# Side-chain swaps in a minibinder for a Salinigranum regulator

The target was a winged helix-turn-helix transcriptional regulator from Salinigranum.

Target sequence: MTLDTDQQAAWHDLADVLGAKYAPHVLFALDADDRRFSNLRRELDVTSSTLSRRLDALSCRGLVSRRVAATSPPTTWYTLTDAGRDVVAALSTIDDRARVVPCGDGTCAHLSSPASLDCCD

Starting minibinder, 91 residues: PSEEVRREMLDLLRENFPEDDAGRRAVEERIEEGVVPRLIRLIDEGGEGAFAAFAEILNLPAEDEEEEDQMVSAALILYVFLQRRAEEENN

Predicted starting complex, target first:
């Protein structure tokens, strides 16, 4: 399949946002239920600064929205948009079927000896 | 101008949050420290990451998760207020 210019740009944008550390983890957490900021921070075990940047990036790209509930005092919730739910559904199919070999474990899984191949170097 | 905005921001917190709300008090303290011009500049620049930077300027150490969530709510309400004000000034 060959992507046209508009499709290439869309995939580039998606790869940028999903490639950020914790971005898919935030999306999966929100797929289960709407979350408060502190719920996400604790579940992901990240700093508040890191989480804030991820939520802002996901919101800017239209995958997450921020909702202020009319309680007293007001409460803020993070939710998936329709586009965010579509992305999570796609990621879920991948998660079941593909494994990515960790590069930093010294060698590619299929190498049997110190070969001339430098898949991680 | 920044003094008028500062006063409006404090009024907005008072209108939406009870006096004993820890998040309100934490954010009010930052506003009294004179951060409003920086917040206005962030809104004027806009772009991806603007709210995260906004929240970091207002960020005070939270004692627990409830205070953290209260501070996020207060920050978001002020962020939306400043965005709306900036849009009105461009008309």
């Amino acid at each position: 399949m060959t992507l046209d210019t508009d499709q290439q740009a869309a995939w580039h944008d998606l790869a940028d946002v999903l490639g950020a550390k914790y971005a898919p983890h935030v999306l999966f957490a929100l797929d289960a239920d709407d979350r408060r900021f502190s719920n996400l921070r604790r579940e992901l075990d990240v700093t508040s600064s890191t989480l804030s940047r991820r939520l802002d990036a996901l919101s800017c790209r239209g995958l997450v929205s921020r909702r202020v509930a009319a309680t007293s005092p007001p409460t803020t919730w993070y939710t998936l948009t329709d586009a965010g739910r579509d992305v999570v559904a796609a990621l879920s199919t991948i998660d079941d079927r593909a494994r990515v070999v960790p590069c930093g474990d010294g060698t590619c899984a299929h190498l049997s000896s110190p070969a001339s191949l430098d898949c991680c170097d | 101008p920044s003094e008028e905005v500062r006063r409006e921001m404090l009024d907005l917190l008072r209108e939406n949050f009870p006096e004993d709300d820890a998040g309100r008090r934490a954010v009010e303290e930052r506003i009294e420290e004179g951060v409003v011009p920086r917040l206005i500049r962030l809104i004027d620049e806009g772009g991806e990451g603007a709210f995260a930077a906004f929240a970091e300027i207002l960020n005070l150490p939270a004692e627990d998760e409830e205070e953290e969530d209260q501070m996020v709510s207060a920050a978001l309400i002020l962020y939306v207020f400043l965005q709306r004000r900036a849009e009105e000034e461009n008309n």

All structures and binding effects described here were computed, and none was measured.

## p.Ala52Ser + p.Ser73Asp

The binder's Ala52 lay against target Ser52 and Arg53, its backbone hydrogen-bonded to target Asp56. Binder Ser73 hydrogen-bonded to target Pro74 and Thr76. The mutant probably bound the target better, and it became the incumbent.

The new serine added a hydrogen bond to the target's Ser52. Asp73 gave up the bond to Pro74, kept those to Thr76, touched target Thr75 and formed a salt bridge with target Arg36, as binder Asp69 now also did. Either added polar pairing could have helped.

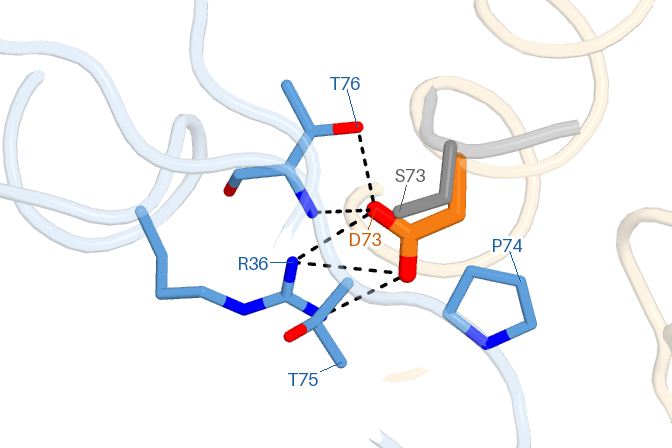
The p.Ser73Asp swap, old side chain gray and new orange, with target Arg36, Pro74, Thr75 and Thr76 in blue. Dashes in these pictures mark polar contacts in a single prediction; the text goes by what most predictions agree on, which may be fewer bonds.

## p.Glu48Arg + p.Glu68Arg

Binder Glu48, in a loop, touched target Ala57 and Cys60. Glu68, in the binder's fifth helix, rested on target Phe37, paired with Arg41 and hydrogen-bonded to Ser48. According to the structural model, these swaps greatly decreased binding.

No reliable placement on the target emerged. An arginine facing Arg41 would turn attraction into repulsion, a plausible cause, though the swaps were not separated here.

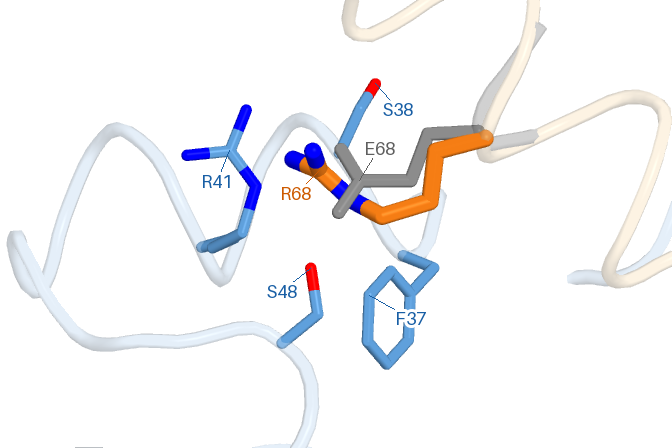
The p.Glu68Arg swap, laid onto the earlier pose, with target Phe37, Ser38, Arg41 and Ser48.

## p.Glu68Lys + p.Val72Ile

This mutant again replaced the partner of target Arg41, along with binder Val72, which sat one turn away against target Phe37 and Thr76. Introduced into this binder, the pair was a large predicted setback.

The docking was again uncertain. Both bases tried at position 68 accompanied steep losses, suggesting a need for negative charge, although isoleucine's extra bulk may have contributed.

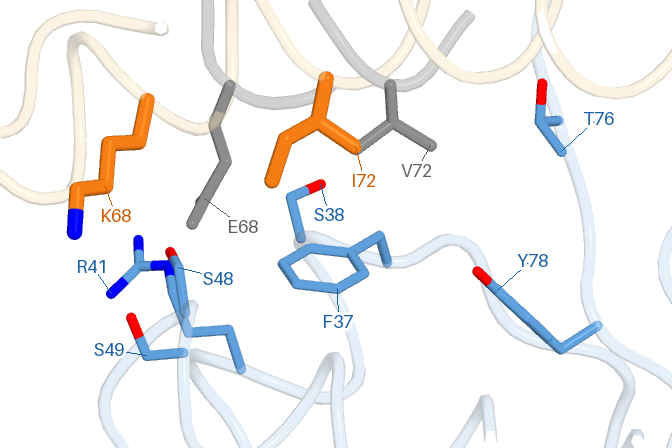
The p.Glu68Lys + p.Val72Ile swaps with target Phe37, Ser38, Arg41, Ser48 and Thr76.

## p.Asn16Glu

Asn16, in the binder's first helix, leaned on target Pro74. With glutamate there, the modelled hold was neither appreciably tighter nor looser, and the incumbent stayed.

Glu16 touched the same proline, while binder Val72 lost contact with target Thr76. A proline ring offers no partner for a charge, which may explain the indifference.

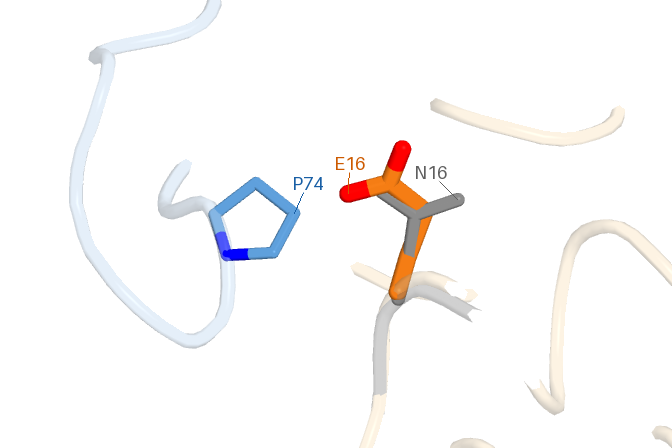
The p.Asn16Glu swap beside target Pro74.

## p.Glu56Tyr + p.Val72Ile

Binder Glu56, in the fourth helix, only grazed target Ser49, while Val72 met target Phe37 and Thr76. Swapped into the incumbent, tyrosine and isoleucine severely impaired predicted binding.

Tyr56 found no lasting partner, and Ile72 retained only Phe37. The binder shifted, gaining some contacts near target Ser52 and Asp56 but losing those with target Arg53, Arg66 and Pro73. Either larger side chain might have disturbed the fit.

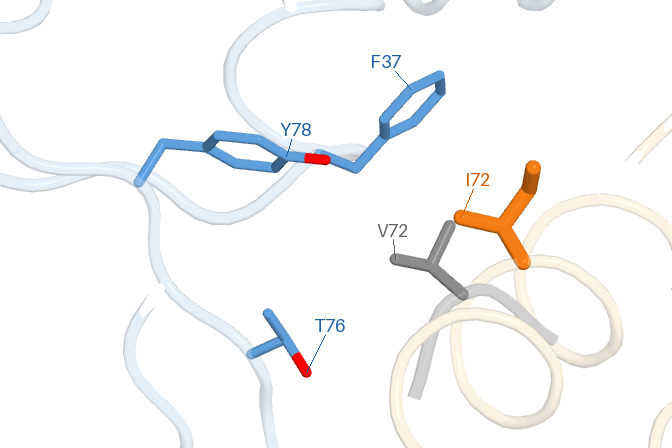
The p.Val72Ile swap with target Phe37, Thr76 and Tyr78.

## p.Asp21Met + p.Asp73Asn

The binder's loop residue Asp21 brushed target Pro73, and its Asp73 engaged target Arg36, Thr75 and Thr76. The mutant's affinity was estimated to be far lower than the incumbent's.

Met21 made no stable contact. Asn73 hydrogen-bonded to target Pro74 and Thr76 but lacked the salt bridge. Since asparagine nearly matches aspartate in shape, the missing charge was a likely cause, though a cost from Met21 could not be excluded.

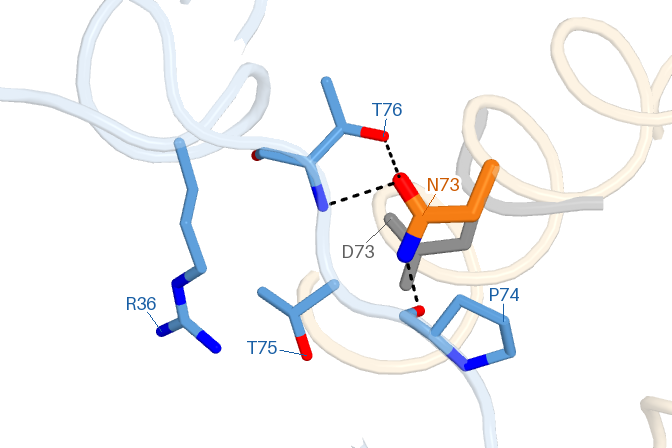
The p.Asp73Asn swap with target Arg36, Pro74, Thr75 and Thr76.

## p.Asp69Tyr + p.Ile77Thr

Binder Asp69 paired with target Arg36 and hydrogen-bonded to both the backbone and side chain of Ser38. Binder Ile77 covered target Pro74. The mutant probably bound much worse.

The complex could not be modelled with confidence. A bulky, neutral ring would struggle to reproduce aspartate's short polar links, and threonine would offer the proline less nonpolar surface. Either could have been responsible.

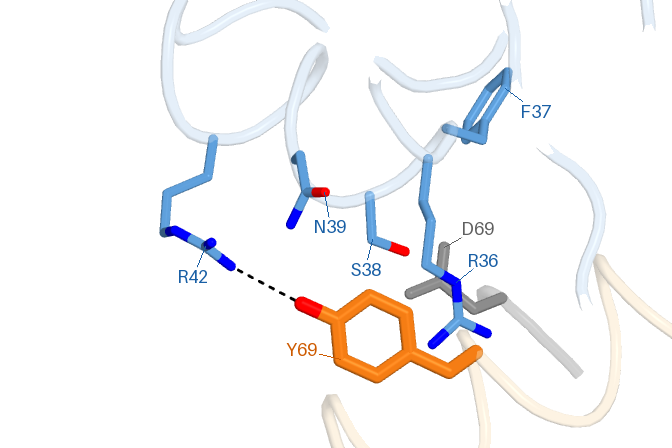
The p.Asp69Tyr swap with target Arg36, Phe37, Ser38, Asn39 and Arg42.

## p.Asp20Glu + p.Glu48Arg

Both swaps fell in binder loops, where Asp20 had no persistent target contact and Glu48 touched target Ala57 and Cys60. According to the structural model, they increased binding, and both passed into the new incumbent.

Neither new side chain touched the target consistently, although binder Ser52 gained a hydrogen bond to target Asp56. The contacts did not explain which swap helped. Tolerance of Arg48 here did point to p.Glu68Arg as the likelier source of the earlier loss.

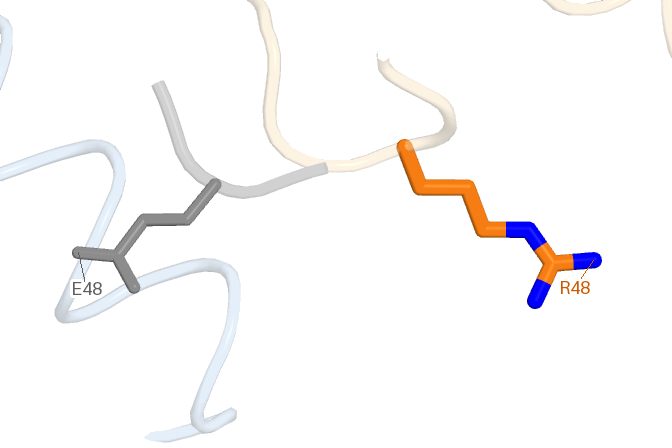
The p.Glu48Arg swap, with the old binder laid onto the new pose and no target residue near enough to draw.

## p.Phe17Leu

Phe17, in a binder loop, lay against target Pro73 and Pro74. With leucine in its place, the predicted hold was far looser.

Leu17 kept no regular contact and the binder moved, with losses at target Pro74, Asp56 and Arg42. Aromatic faces stack well on proline rings, and this single swap suggested that the stacking helped orient the whole binder.

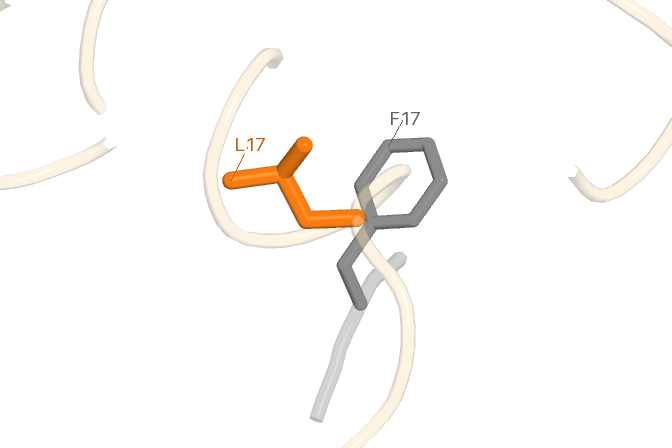
The p.Phe17Leu swap, with the old binder laid onto the new pose and no target residue within drawing range.

## p.Leu76Met

Leu76, in the binder's fifth helix, nestled against target Arg66, Val68 and Thr76. Methionine was a predicted improvement for binding and was carried forward.

Met76 kept Arg66 and Thr76 but no longer touched Val68, so added contacts did not account for the gain. Its flexible, unbranched chain may have settled more comfortably against the target's strands.

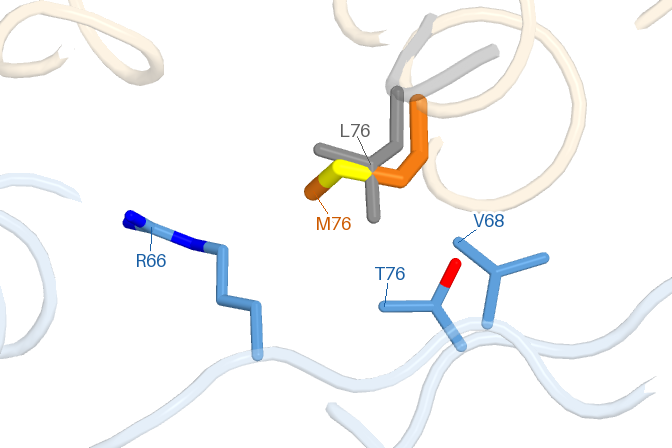
The p.Leu76Met swap with target Arg66, Val68 and Thr76.

## p.Ser52Gln + p.Glu65Gln

Binder Ser52 sat against target Ser52 and Arg53 and hydrogen-bonded to Asp56. Binder Glu65 touched target Ser38 and formed a salt bridge with Arg42. Swapped into the incumbent, the glutamines sharply impaired computed binding.

No dependable pose was found. Gln52 may have crowded a close approach between helices, while Gln65 removed a charge facing arginine. Their effects could not be separated.

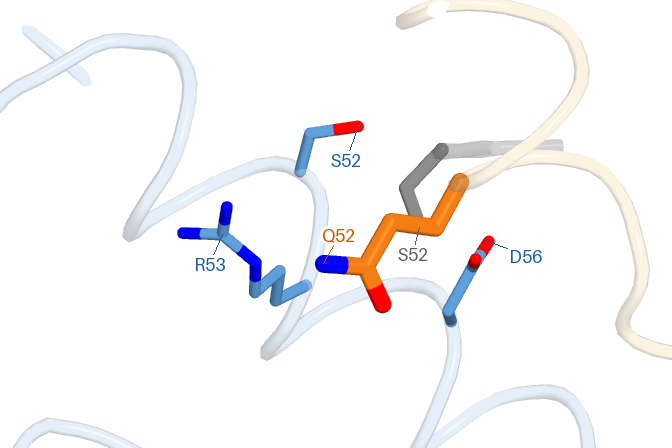
The p.Ser52Gln swap, laid onto the earlier pose, with target Ser52, Arg53 and Asp56.

## p.Phe51Ile

Phe51, in the binder's fourth helix, rested on target Arg66 and made a backbone hydrogen bond to Asp56. The mutant's estimated affinity was lower than the incumbent's.

Ile51 preserved both interactions and also pressed on Asp56, so no lost contact explained the decline. A flat aromatic ring may suit arginine better than a branched aliphatic group does.

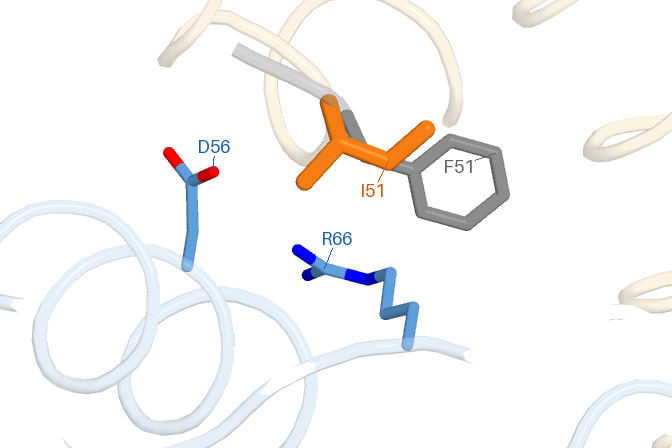
The p.Phe51Ile swap with target Asp56 and Arg66.

## p.Ser52Ala + p.Asp73Ser

These swaps restored the starting residues where binder Ser52 bonded to target Asp56 and binder Asp73 to target Arg36 and Thr76. The mutant probably bound far worse.

Ala52 kept its packing and backbone bond but lost the side-chain bond. Ser73 bonded to target Pro74 and Thr76 without the salt bridge, and binder Glu56 regained a bond to target Ser49. As with asparagine, a neutral residue at 73 accompanied a large loss, again implicating charge.

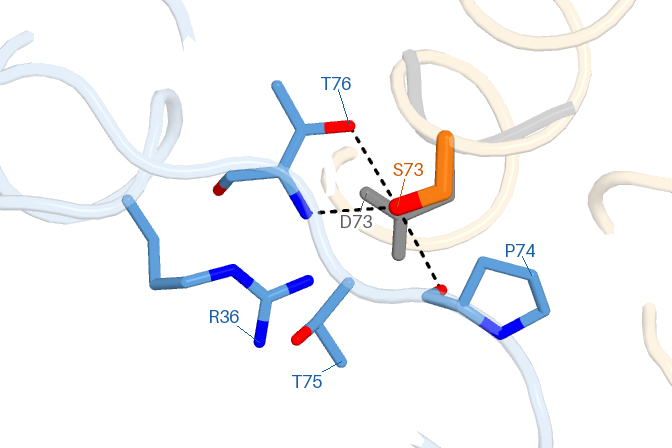
The p.Asp73Ser swap with target Arg36, Pro74, Thr75 and Thr76.

## p.Glu56Ala + p.Asp73Phe

Binder Glu56 now only skimmed target Arg53, whereas Asp73 held target Arg36, Thr75 and Thr76. According to the structural model, these swaps decreased binding steeply.

The mutant had no trustworthy docked arrangement. Phenylalanine could supply neither aspartate's charge nor its hydrogen bonds, making it the likelier cause, though Ala56 was never tested alone.

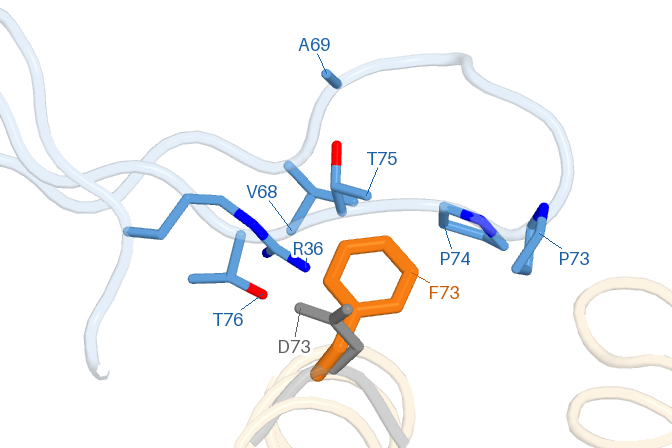
The p.Asp73Phe swap, laid onto the earlier pose, with target Arg36, Val68, Pro74, Thr75 and Thr76.

## p.Ala50Asn

Ala50, in the loop before the binder's fourth helix, made glancing contact with target Asp56. Asparagine was a roughly neutral change for predicted binding and was not kept.

Asn50 remained just as peripheral, so its amide apparently found nothing useful to do.

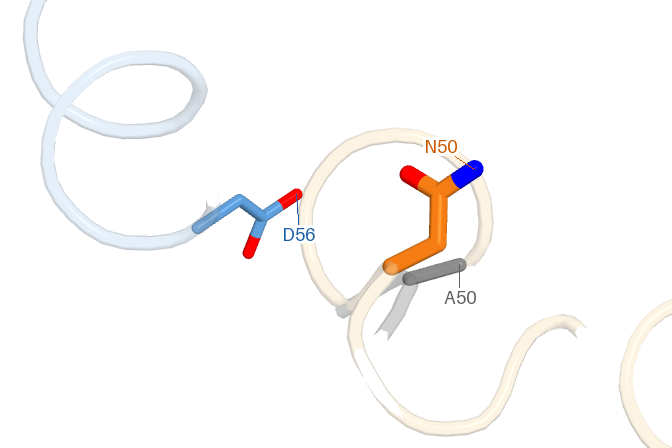
The p.Ala50Asn swap beside target Asp56.

## p.Ser52Ala + p.Glu65Asp

Binder Ser52 hydrogen-bonded to target Asp56, and binder Glu65 paired with target Arg42. With alanine and aspartate there, the computed hold was about as tight as before, and the incumbent remained.

Ala52 again lost the side-chain bond, while Asp65 formed salt bridges with both target Arg41 and Arg42. Unless that pairing masked a loss, the serine hydroxyl mattered little, implying that position 73 drove the large decline when both 52 and 73 were reverted.

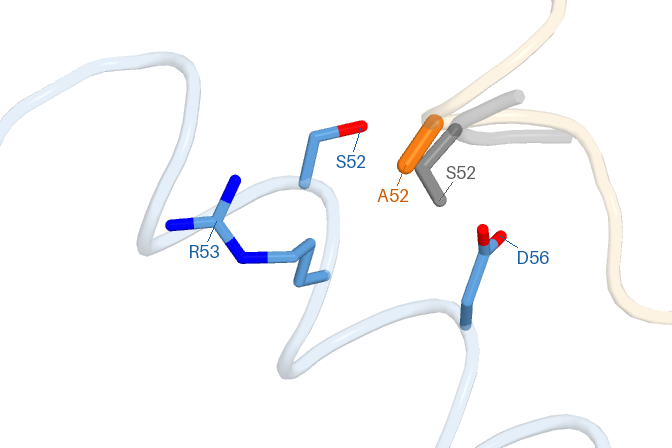
The p.Ser52Ala swap with target Ser52, Arg53 and Asp56.

## The best design and the target's preferences

The best design carried p.Asp20Glu + p.Glu48Arg + p.Ala52Ser + p.Ser73Asp + p.Leu76Met. It was predicted to bind far better than the starting design, with a confidently modelled interface.

Final sequence: PSEEVRREMLDLLRENFPEEDAGRRAVEERIEEGVVPRLIRLIDEGGRGAFSAFAEILNLPAEDEEEEDQMVDAAMILYVFLQRRAEEENN

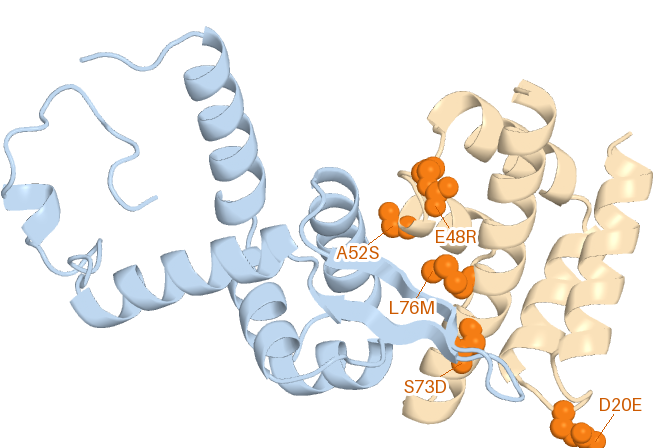
The final complex, target pale blue and binder pale orange, with side chains that differ from the start as orange spheres.

The predictions favored acids along the binder's fifth helix: glutamate or aspartate at 65 for target Arg42, Glu68 for Arg41, Asp69 for Ser38, and Asp73 for Arg36 and Thr76. Every mutant lacking one of these charges fared far worse, although each also carried a second swap.

Single swaps supported Phe17 on target Pro73 and Pro74, Phe51 on Arg66, and Met76 against Arg66 and Thr76. Less directly, the models favored a small serine or alanine at binder position 52, beside target Asp56, and keeping binder Val72 and Ile77. Binder positions 16 and 50 tolerated the polar alternatives tried, while the benefit of Glu20 with Arg48 remained unexplained.

The predictions argued against neutralizing or reversing the acids facing the target's arginines, trading either phenylalanine for a branched aliphatic residue, and, more tentatively, adding bulk at binder positions 52 and 72.